The target was putative alcohol dehydrogenase transcription factor Myb/SANT-like-containing protein 1 from Pleocyemata, possibly a single domain of the full protein. Its site was mostly helical, with acidic and hydrophobic side chains lying side by side next to a short loop. The binder was a nanobody, numbered here sequentially along its chain and not by an antibody scheme. Nothing was measured: every structure and every outcome was predicted by computation.

Target sequence: MSVPPSATDQGNVHWSREETMVLIELYRQHPCLWNVKVDMYRDRDKRAAALRQITEDMNRSGTTVTTSDVKRKIESLRNQHRRELRKMQK

Starting nanobody sequence: QVQLVETGGGLVQPGGSLRLSCTASGFTFSSYYMTWYRQAPGKQRELVAVINHKPTVTNYTDSVRGRFTISRDNTKNMVYLQMNSLKPEDTAVYYCNVKKSKSWGQGTQVTVSS

Here is the predicted structure of the unmutated complex.
């Protein structure tokens, strides 16, 4: 079993620049996913609902992604580009 | 067949305003996000703004944020770009597009000079 290449992920959806910009703004509109000061931050059901809504809005735009794909992309953006995600929090 | 027609460009002084329009046909417009791009001479085409289908989402490249506003009218199959506080570096041909389109329209020229 070889280690998969880091740029290749089973089920890895290609995210265009346009789709990434839409995702970033959708994420910003759901503070329960990132703002520790909102009451909903630790509410698992509200966070899950937000991710489902983001996934639906992405798919209505001609993109085929799952909620897992959305979670993975958000985490990638947070880990690799922290400063960009902090801009979205404002 | 997807068709996209951009209008509204022109010559303006720095600080001026223009409103671009894009008429779209050949697809279910209200189901897709729409995007404005621009291409200055000698440069690659760059994304300017995006708007989702509802619309509830807009986003912008940093160089235009706060100056440009993207909007759409799903009853008329149109997307708009209101451009305020124009700068010489905004000079470009502007294009609208949608993911399923395989070609670009003619674009509309915006020229900002004194």
């Amino acid at each position: 079993m070889s280690v998969p290449p880091s740029a290749t992920d089973q089920g890895n959806v290609h995210w265009s620049r346009e789709e990434t910009m839409v995702l970033i703004e959708l994420y910003r509109q759901h503070p329960c996913l990132w703002n520790v000061k909102v009451d909903m931050y630790r509410d698992r059901d509200k966070r899950a609902a937000a991710l489902r809504q983001i996934t639906e809005d992405m798919n209505r735009s001609g993109t085929t992604v799952t909620t897992s794909d959305v979670k993975r992309k958000i985490e990638s953006l947070r880990n690799q580009h922290r400063r960009e995600l902090r801009k979205m929090q404002k | 067949q997807v068709q996209l027609v951009e209008t509204g460009g022109g010559l303006v002084q720095p600080g001026g305003s223009l409103r671009l329009s894009c008429t779209a046909s050949g697809f279910t417009f209200s189901s897709y996000y729409m995007t404005w791009y621009r291409q200055a001479p000698g440069k690659q085409r760059e994304l300017v703004a995006v708007i989702n289908h509802k619309p509830t989402v807009t986003n912008y490249t940093d160089s235009v944020r706060g100056r440009f506003t993207i909007s759409r009218d799903n009853t008329k199959n149109m997307v708009y770009l209101q451009m305020n506080s124009l700068k010489p570096e905004d000079t470009a041909v502007y294009y609208c597009n949608v993911k399923k389109s395989k070609s670009w329209g003619q674009g509309t020229q915006v020229t900002v000079s004194s």

The site ran along the target's helix from R17 to Q29, and across to the stretch from D57 to T63. The nanobody met it with all three CDR loops and part of its framework. Each variant was built on the best design so far, called the parent, and compared with it.

The first variant combined N59->M in CDR2 with K99->D in CDR3. N59 had rested against the target's M21 and hydrogen-bonded to its backbone, while K99 had formed a salt bridge with the target's E19. Judged against the parent, the pair conferred greatly diminished predicted binding. No reliable pose emerged, and the starting design remained the parent. Methionine cannot replace the amide's hydrogen bond, and aspartate would bring a negative charge toward a glutamate, so either could have been responsible.

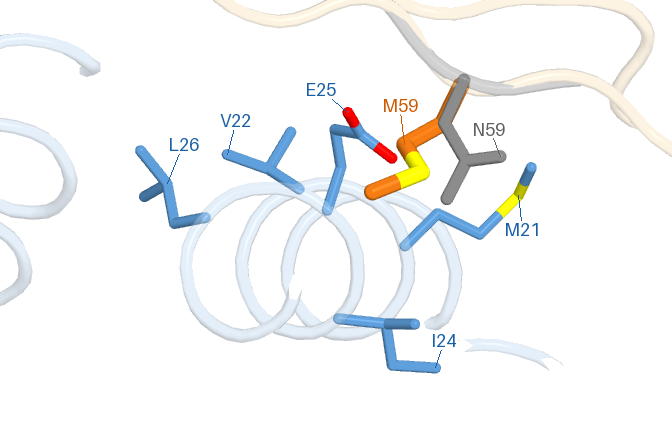
N59->M overlaid on the parent's pose near target M21, V22 and E25, with the old side chain gray, the new one orange and target residues blue. The close-ups each come from a single predicted structure, whose polar contacts are dashed; some don't hold up in repeat predictions, and the text doesn't count them.

In CDR1, T35->Q replaced a threonine that lay against the target's E18. This variant's predicted binding underperformed the parent's, and it was set aside. Its placement on the target was uncertain, though the longer glutamine may have been hard to fit into a space suited to a short side chain.

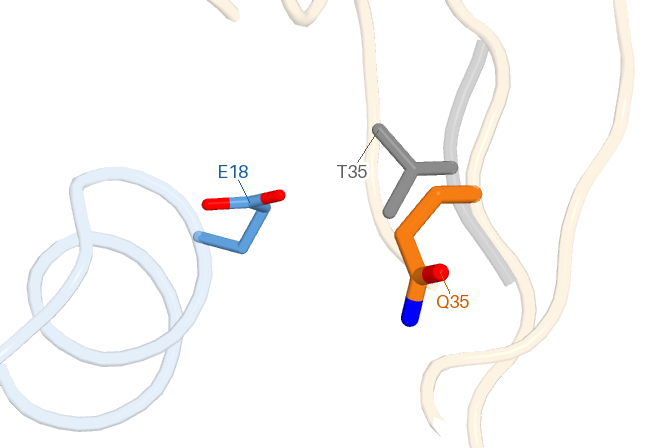
T35->Q beside the target's E18.

T58->S and N59->G shortened two neighbors in CDR2. T58 had only grazed the target's E25, whereas N59 had held M21 through packing and a backbone hydrogen bond. Carrying both, the nanobody was predicted to bind much like the parent, which was kept. S58 still grazed E25, and G59 only brushed M21 and E25. The binder's V57 lost the target's V22, but V50 reached M21, Y33 hydrogen-bonded to the backbone of target M58, and the binder's R65 formed a salt bridge with E25. These gains may have offset the loss of the asparagine.

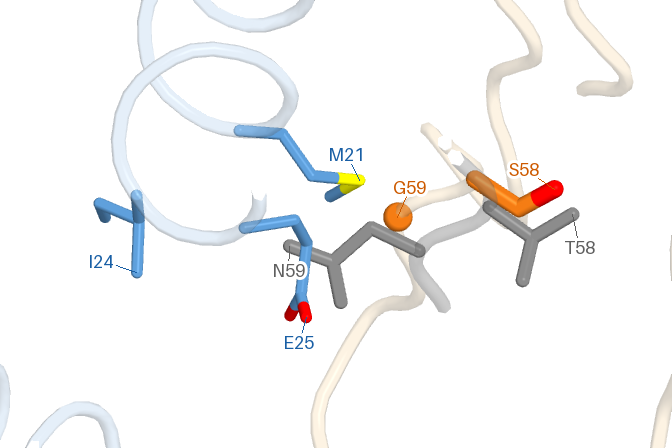
N59->G and T58->S near the target's M21, I24 and E25.

Y33->S in CDR1 came together with T56->S in CDR2. The tyrosine had packed against the target's E18, E19 and S61, and T56 had used its backbone to hydrogen-bond to the target's Q29. Predicted affinity went up, and this variant became the parent. S33 now hydrogen-bonded to S61, while S56 kept the bond to Q29. A small hydroxyl plausibly suited this polar patch better than a bulky ring, although neither substitution was tested alone.

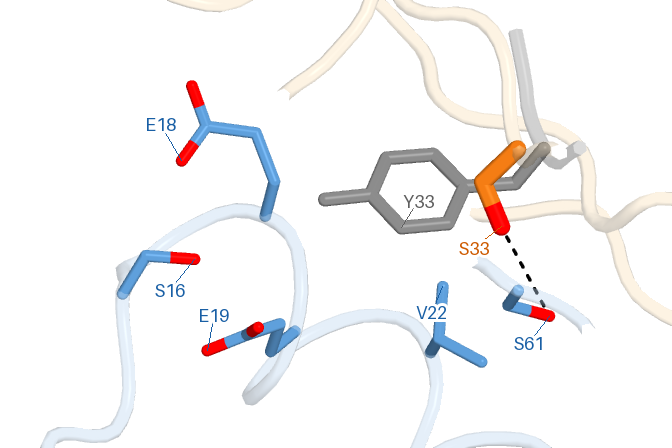
Y33->S among the target's E18, E19, V22 and S61.

N52->G removed a CDR2 side chain that had made only glancing contact with the target's V22, D57 and S61. Where this substitution was made, the computed affinity climbed, and G52 was carried forward. The glycine had no lasting contact of its own. However, the binder's Y32 now packed against S61 and V50 against M21, while V57 lost V22. Removing a poorly engaged side chain, or freeing the backbone, may have let the neighboring residues settle more favorably.

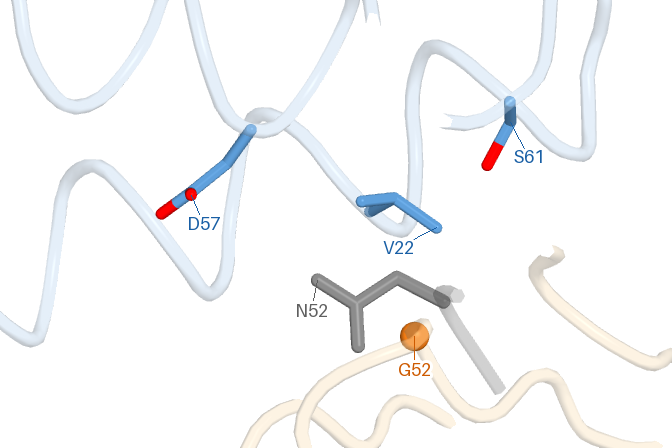
N52->G near the target's V22, D57 and S61.

K54->Y changed the CDR2 lysine that formed a salt bridge with the target's D57. Judged against the parent, it conferred sharply diminished binding in the prediction and was dropped. The variant had no dependable pose. Because this was a single substitution, it pointed directly to position 54, where a neutral ring probably could not stand in for a flexible, positively charged partner to the aspartate.

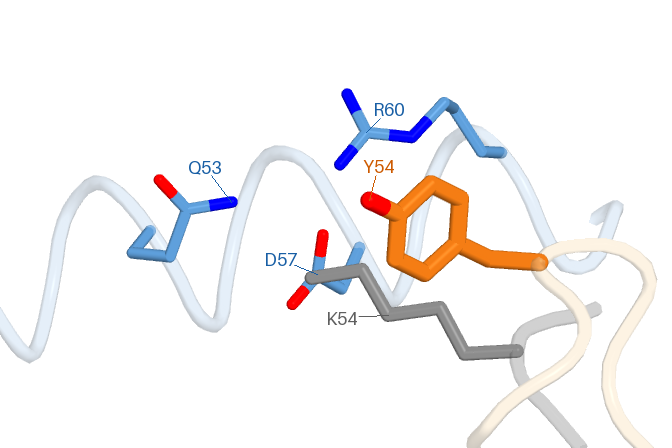
K54->Y near the target's Q53, D57 and R60.

S31->Y enlarged a CDR1 residue that had lightly touched the target's R60 and S61. The variant's modelled binding paralleled that of the parent, and the substitution was not adopted. The tyrosine merely skimmed R60, which suggested that there was room for bulk at this edge but little for it to grip.

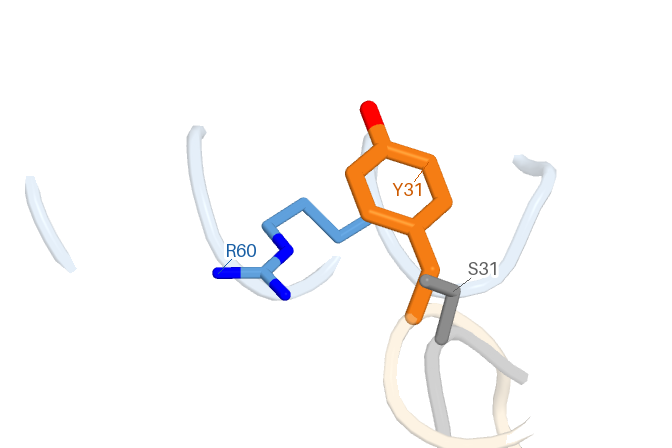
S31->Y beside the target's R60.

V50->G and T58->R both fell in CDR2. V50 had packed against the target's M21 and V22, while T58 had been at the fringe of E25. Carrying this pair, the nanobody was expected to be a much weaker binder than the parent, and it was discarded. No convincing pose was found. Glycine would leave the hydrophobic patch less well covered, a plausible cause, but the arginine could also have contributed.

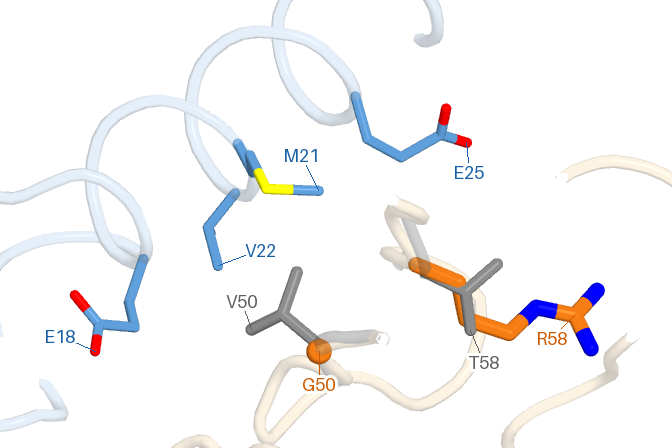
V50->G and T58->R overlaid on the parent's pose near the target's E18, M21, V22 and E25.

Y32->S in CDR1 was paired with K54->T in CDR2. Y32 had leaned on the target's S61, and K54 had paired with its D57. Predicted affinity went down steeply, and the parent stood. The complex could not be modelled with confidence. A second replacement of K54 had thus fared badly, consistent with a need for the salt bridge, though the loss of the Y32 ring was mixed into this result.

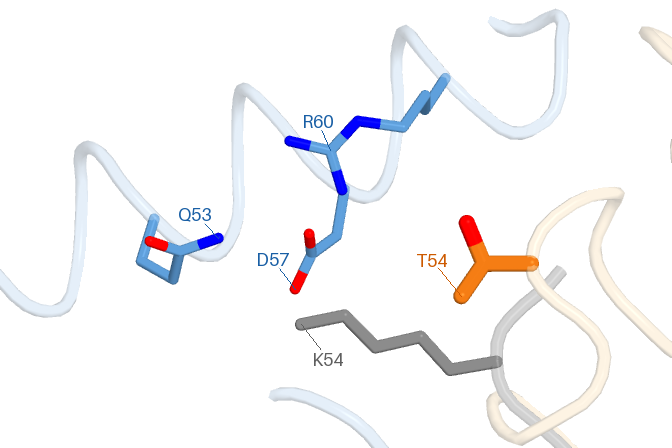
K54->T near the target's Q53, D57 and R60.

T35->S and K99->T shortened residues in CDR1 and CDR3. T35 had packed against the target's E18, and K99 had made a salt bridge with E19 and a hydrogen bond to T63. With both made, the predicted affinity was preserved, and the parent was retained. S35 only brushed E18, and T99 only brushed E19 and S61. The contacts did not explain why these losses cost so little, but the lysine was evidently dispensable in this combination.

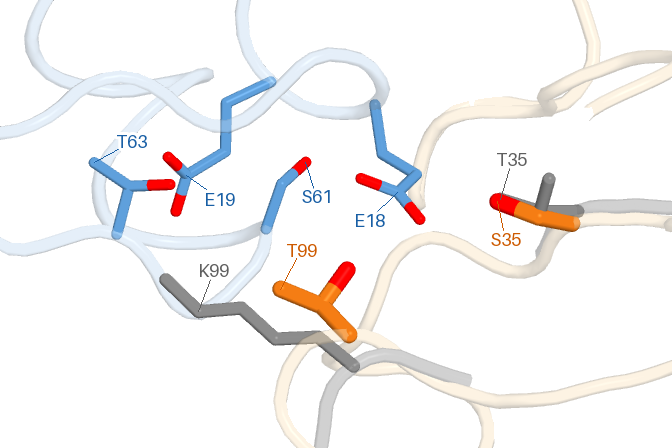
K99->T and T35->S near the target's E18, E19, S61 and T63.

H53->D put an acid in CDR2 where histidine had packed against the target's R60. Judged against the parent, it conferred no real change in predicted binding and was not kept. D53 maintained the packing and added both a salt bridge with R60 and a hydrogen bond to S61. However, the binder's K54 now lay close to the similarly charged R60. That repulsion, together with the cost of stripping water from a carboxylate, may have cancelled the benefit.

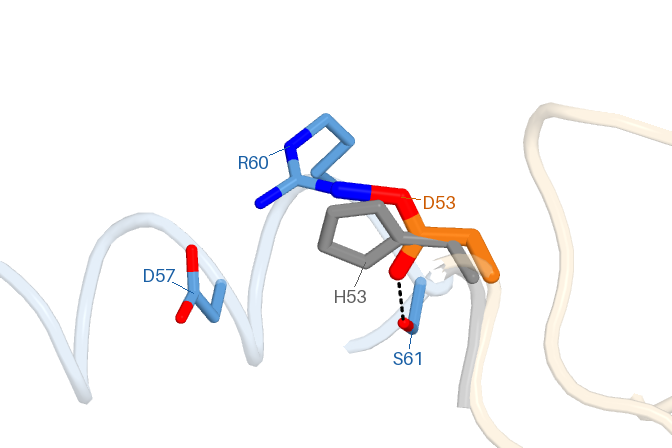
H53->D near the target's D57, R60 and S61.

S30->D introduced an acid in CDR1, at a serine that had scarcely reached the target's R60. This variant's computed binding was on a par with the parent's, so S30 stayed. The aspartate also scarcely reached R60 and formed no salt bridge, probably because it was too far out for the opposite charges to pair.

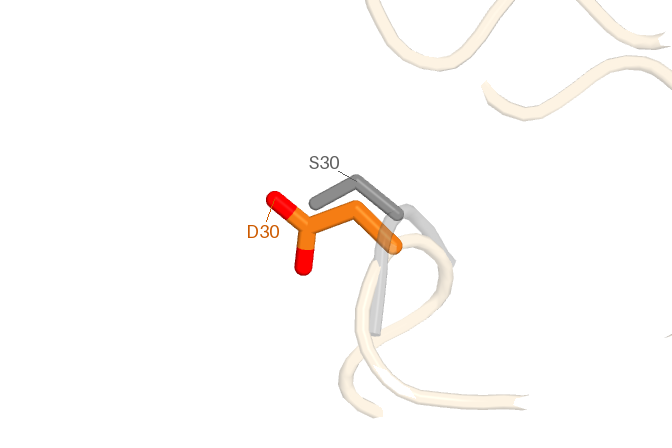
S30->D, with no target residue close enough to be drawn.

S31->A in CDR1 accompanied N59->T in CDR2. S31 had lightly contacted the target's R60 and S61, and N59 had packed on M21 and bonded to its backbone. Carrying the two, the nanobody was predicted to be a far weaker binder than the parent, and neither was retained. Its pose was unresolved. Since position 31 had tolerated tyrosine, suspicion fell more on T59. Glycine had been accepted at 59, so an ill-fitting branched side chain seemed a likelier explanation than the missing hydrogen bond alone.

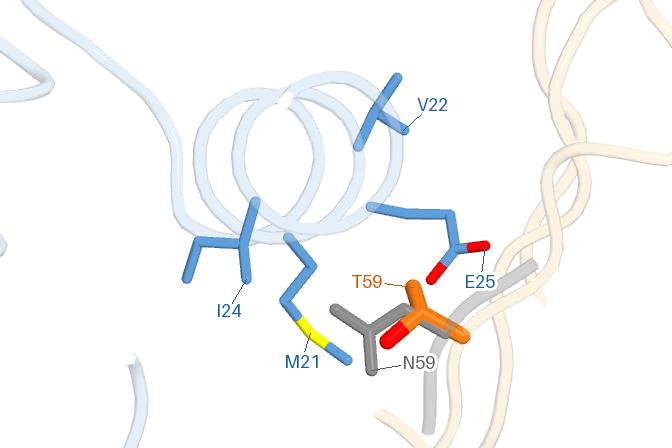
N59->T near the target's M21, V22, I24 and E25.

V57->K in CDR2 was combined with K99->S in CDR3. V57 had packed against the target's E25 and L26, while K99 had engaged E19 and T63. Predicted affinity fell a long way, leaving the parent in place. No trustworthy pose was obtained. A charged lysine may have been poorly suited to lying against L26, but its effect could not be separated from that of shortening K99.

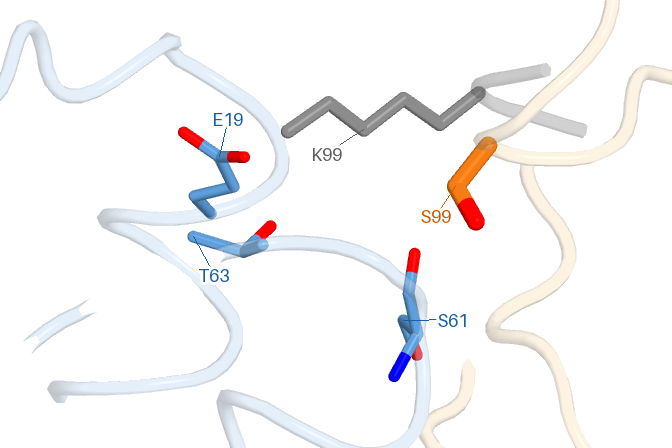
K99->S overlaid on the parent's pose near the target's E19, S61 and T63.

The same positions were changed by V57->L and K99->G, again replacing the valine on target E25 and L26 and the lysine bonded to E19 and T63. Where these were made, the modelled affinity dropped heavily, and the variant was rejected. L57 packed against V22 as well as E25 and L26, but G99 made no stable contact. The binder's Y32 also lost S61, and V50 lost M21. The larger leucine may have shifted the interface, or glycine may have loosened CDR3 in a way that threonine had not.

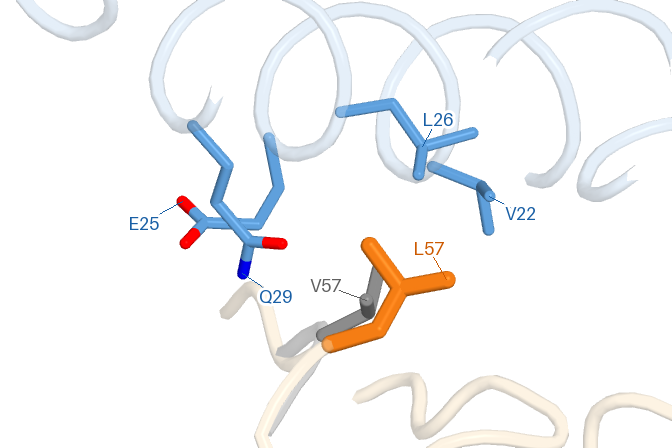
V57->L among the target's V22, E25, L26 and Q29.

M34->K in CDR1 came with H53->Y in CDR2. M34 had no persistent contact with the target, and H53 had packed against its R60. Judged against the parent, the pair conferred improved predicted binding, and this variant became the new parent. K34 still made no lasting contact. Y53 packed against R60 and S61, hydrogen-bonded to R60, and made a backbone hydrogen bond to S61.

The changes spread further. The binder's S31 bonded to the backbone of R60, Y32 reached the target's G62, and S33 bonded to E18, while framework Y37 lost its packing and hydrogen bond with E18. Tyrosine offers a broad face and a hydroxyl to an arginine, making it the more obvious contributor, but an indirect effect of K34 could not be excluded.

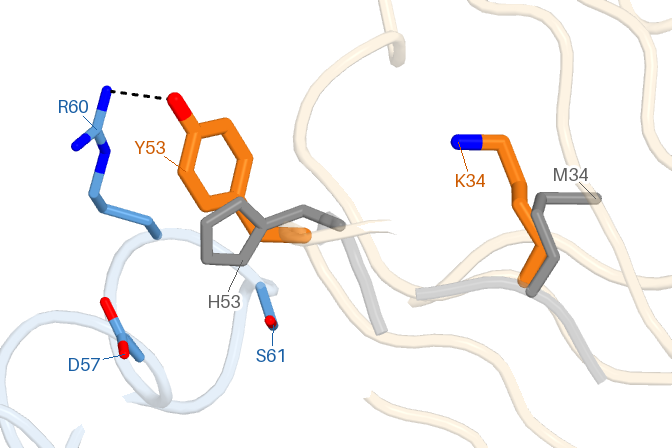
H53->Y and M34->K, with the target's D57, R60 and S61.

Y53->H and S56->G were then made together in CDR2. Y53 had packed and hydrogen-bonded with the target's R60 and S61, and the S56 backbone had bonded to Q29. The variant's predicted binding underperformed the parent's, and it was not pursued. H53 packed against D57 and R60 and hydrogen-bonded to S61, while G56 kept the bond to Q29. The tyrosine's hydrogen bond to R60 was gone, as were the binder's S31 bond to R60 and Y32 packing on S61. This thinner network may have accounted for part of the decline.

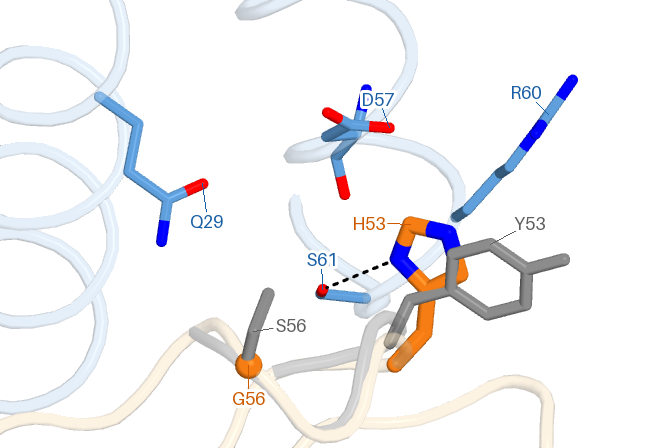
Y53->H and S56->G near the target's Q29, D57, R60 and S61.

S56->G was also made alone, at the serine whose backbone bonded to the target's Q29. Carrying it, the nanobody was expected to be a weaker binder than the parent, so S56 stayed. The hydrogen bond survived, and the contacts did not explain the decline, although glycine may have made the loop too flexible. This result also meant that the preceding loss could not be assigned to Y53->H.

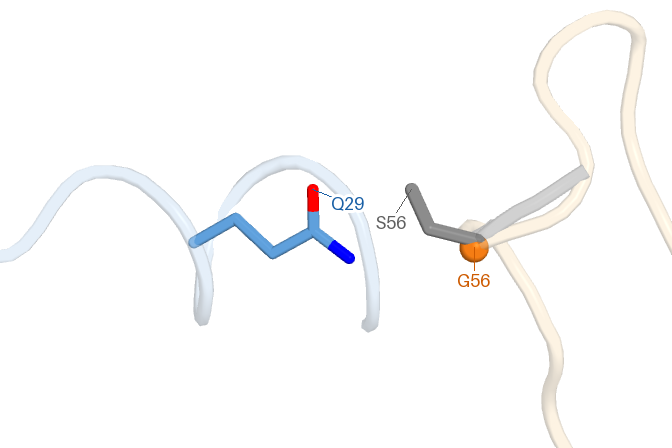
S56->G beside the target's Q29.

The best design overall carried Y33->S, M34->K, N52->G, H53->Y and T56->S. It was predicted to bind far better than the starting nanobody, with a confidently modelled interface.

Final nanobody sequence: QVQLVETGGGLVQPGGSLRLSCTASGFTFSSYSKTWYRQAPGKQRELVAVIGYKPSVTNYTDSVRGRFTISRDNTKNMVYLQMNSLKPEDTAVYYCNVKKSKSWGQGTQVTVSS

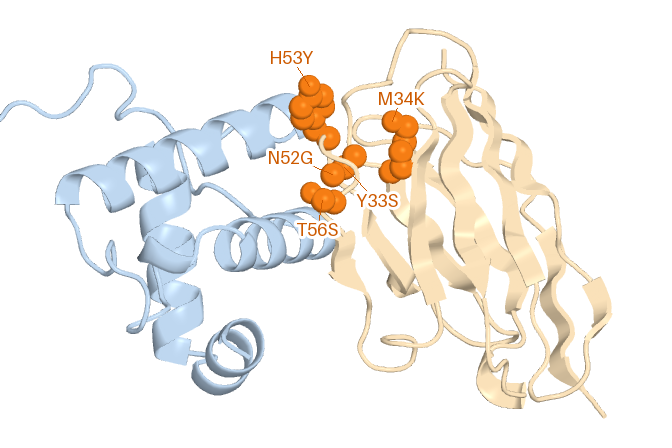
The final complex, with the target pale blue, the binder pale orange and the side chains that differ from the start shown as orange spheres.

The predictions favored a binder that covered the target's M21, V22 and L26 with modest hydrophobic side chains, supplied by L47, V50 and V57, and met its acidic residues with lysines. K54, paired with D57, had the clearest support. K99 bridged E18 and E19 in the final model, although threonine was tolerated there alongside T35->S.

Around the target's R60, S61 and G62, the favored arrangement combined tyrosines at binder positions 32 and 53 with serines at 31 and 33, and glycine at 52. Polar anchors completed the interface: the S56 backbone to Q29, N59 to the backbone of M21, and framework T61 to R17.

The predictions argued against replacing K54, lengthening T35 to glutamine or putting glycine at 56. Less directly, because the evidence came from paired substitutions, they discouraged removing the V50 side chain, changing V57, placing methionine or threonine at 59, or placing aspartate, serine or glycine at 99. Acids near the target's R60 and extra bulk at binder position 31 brought no predicted gain.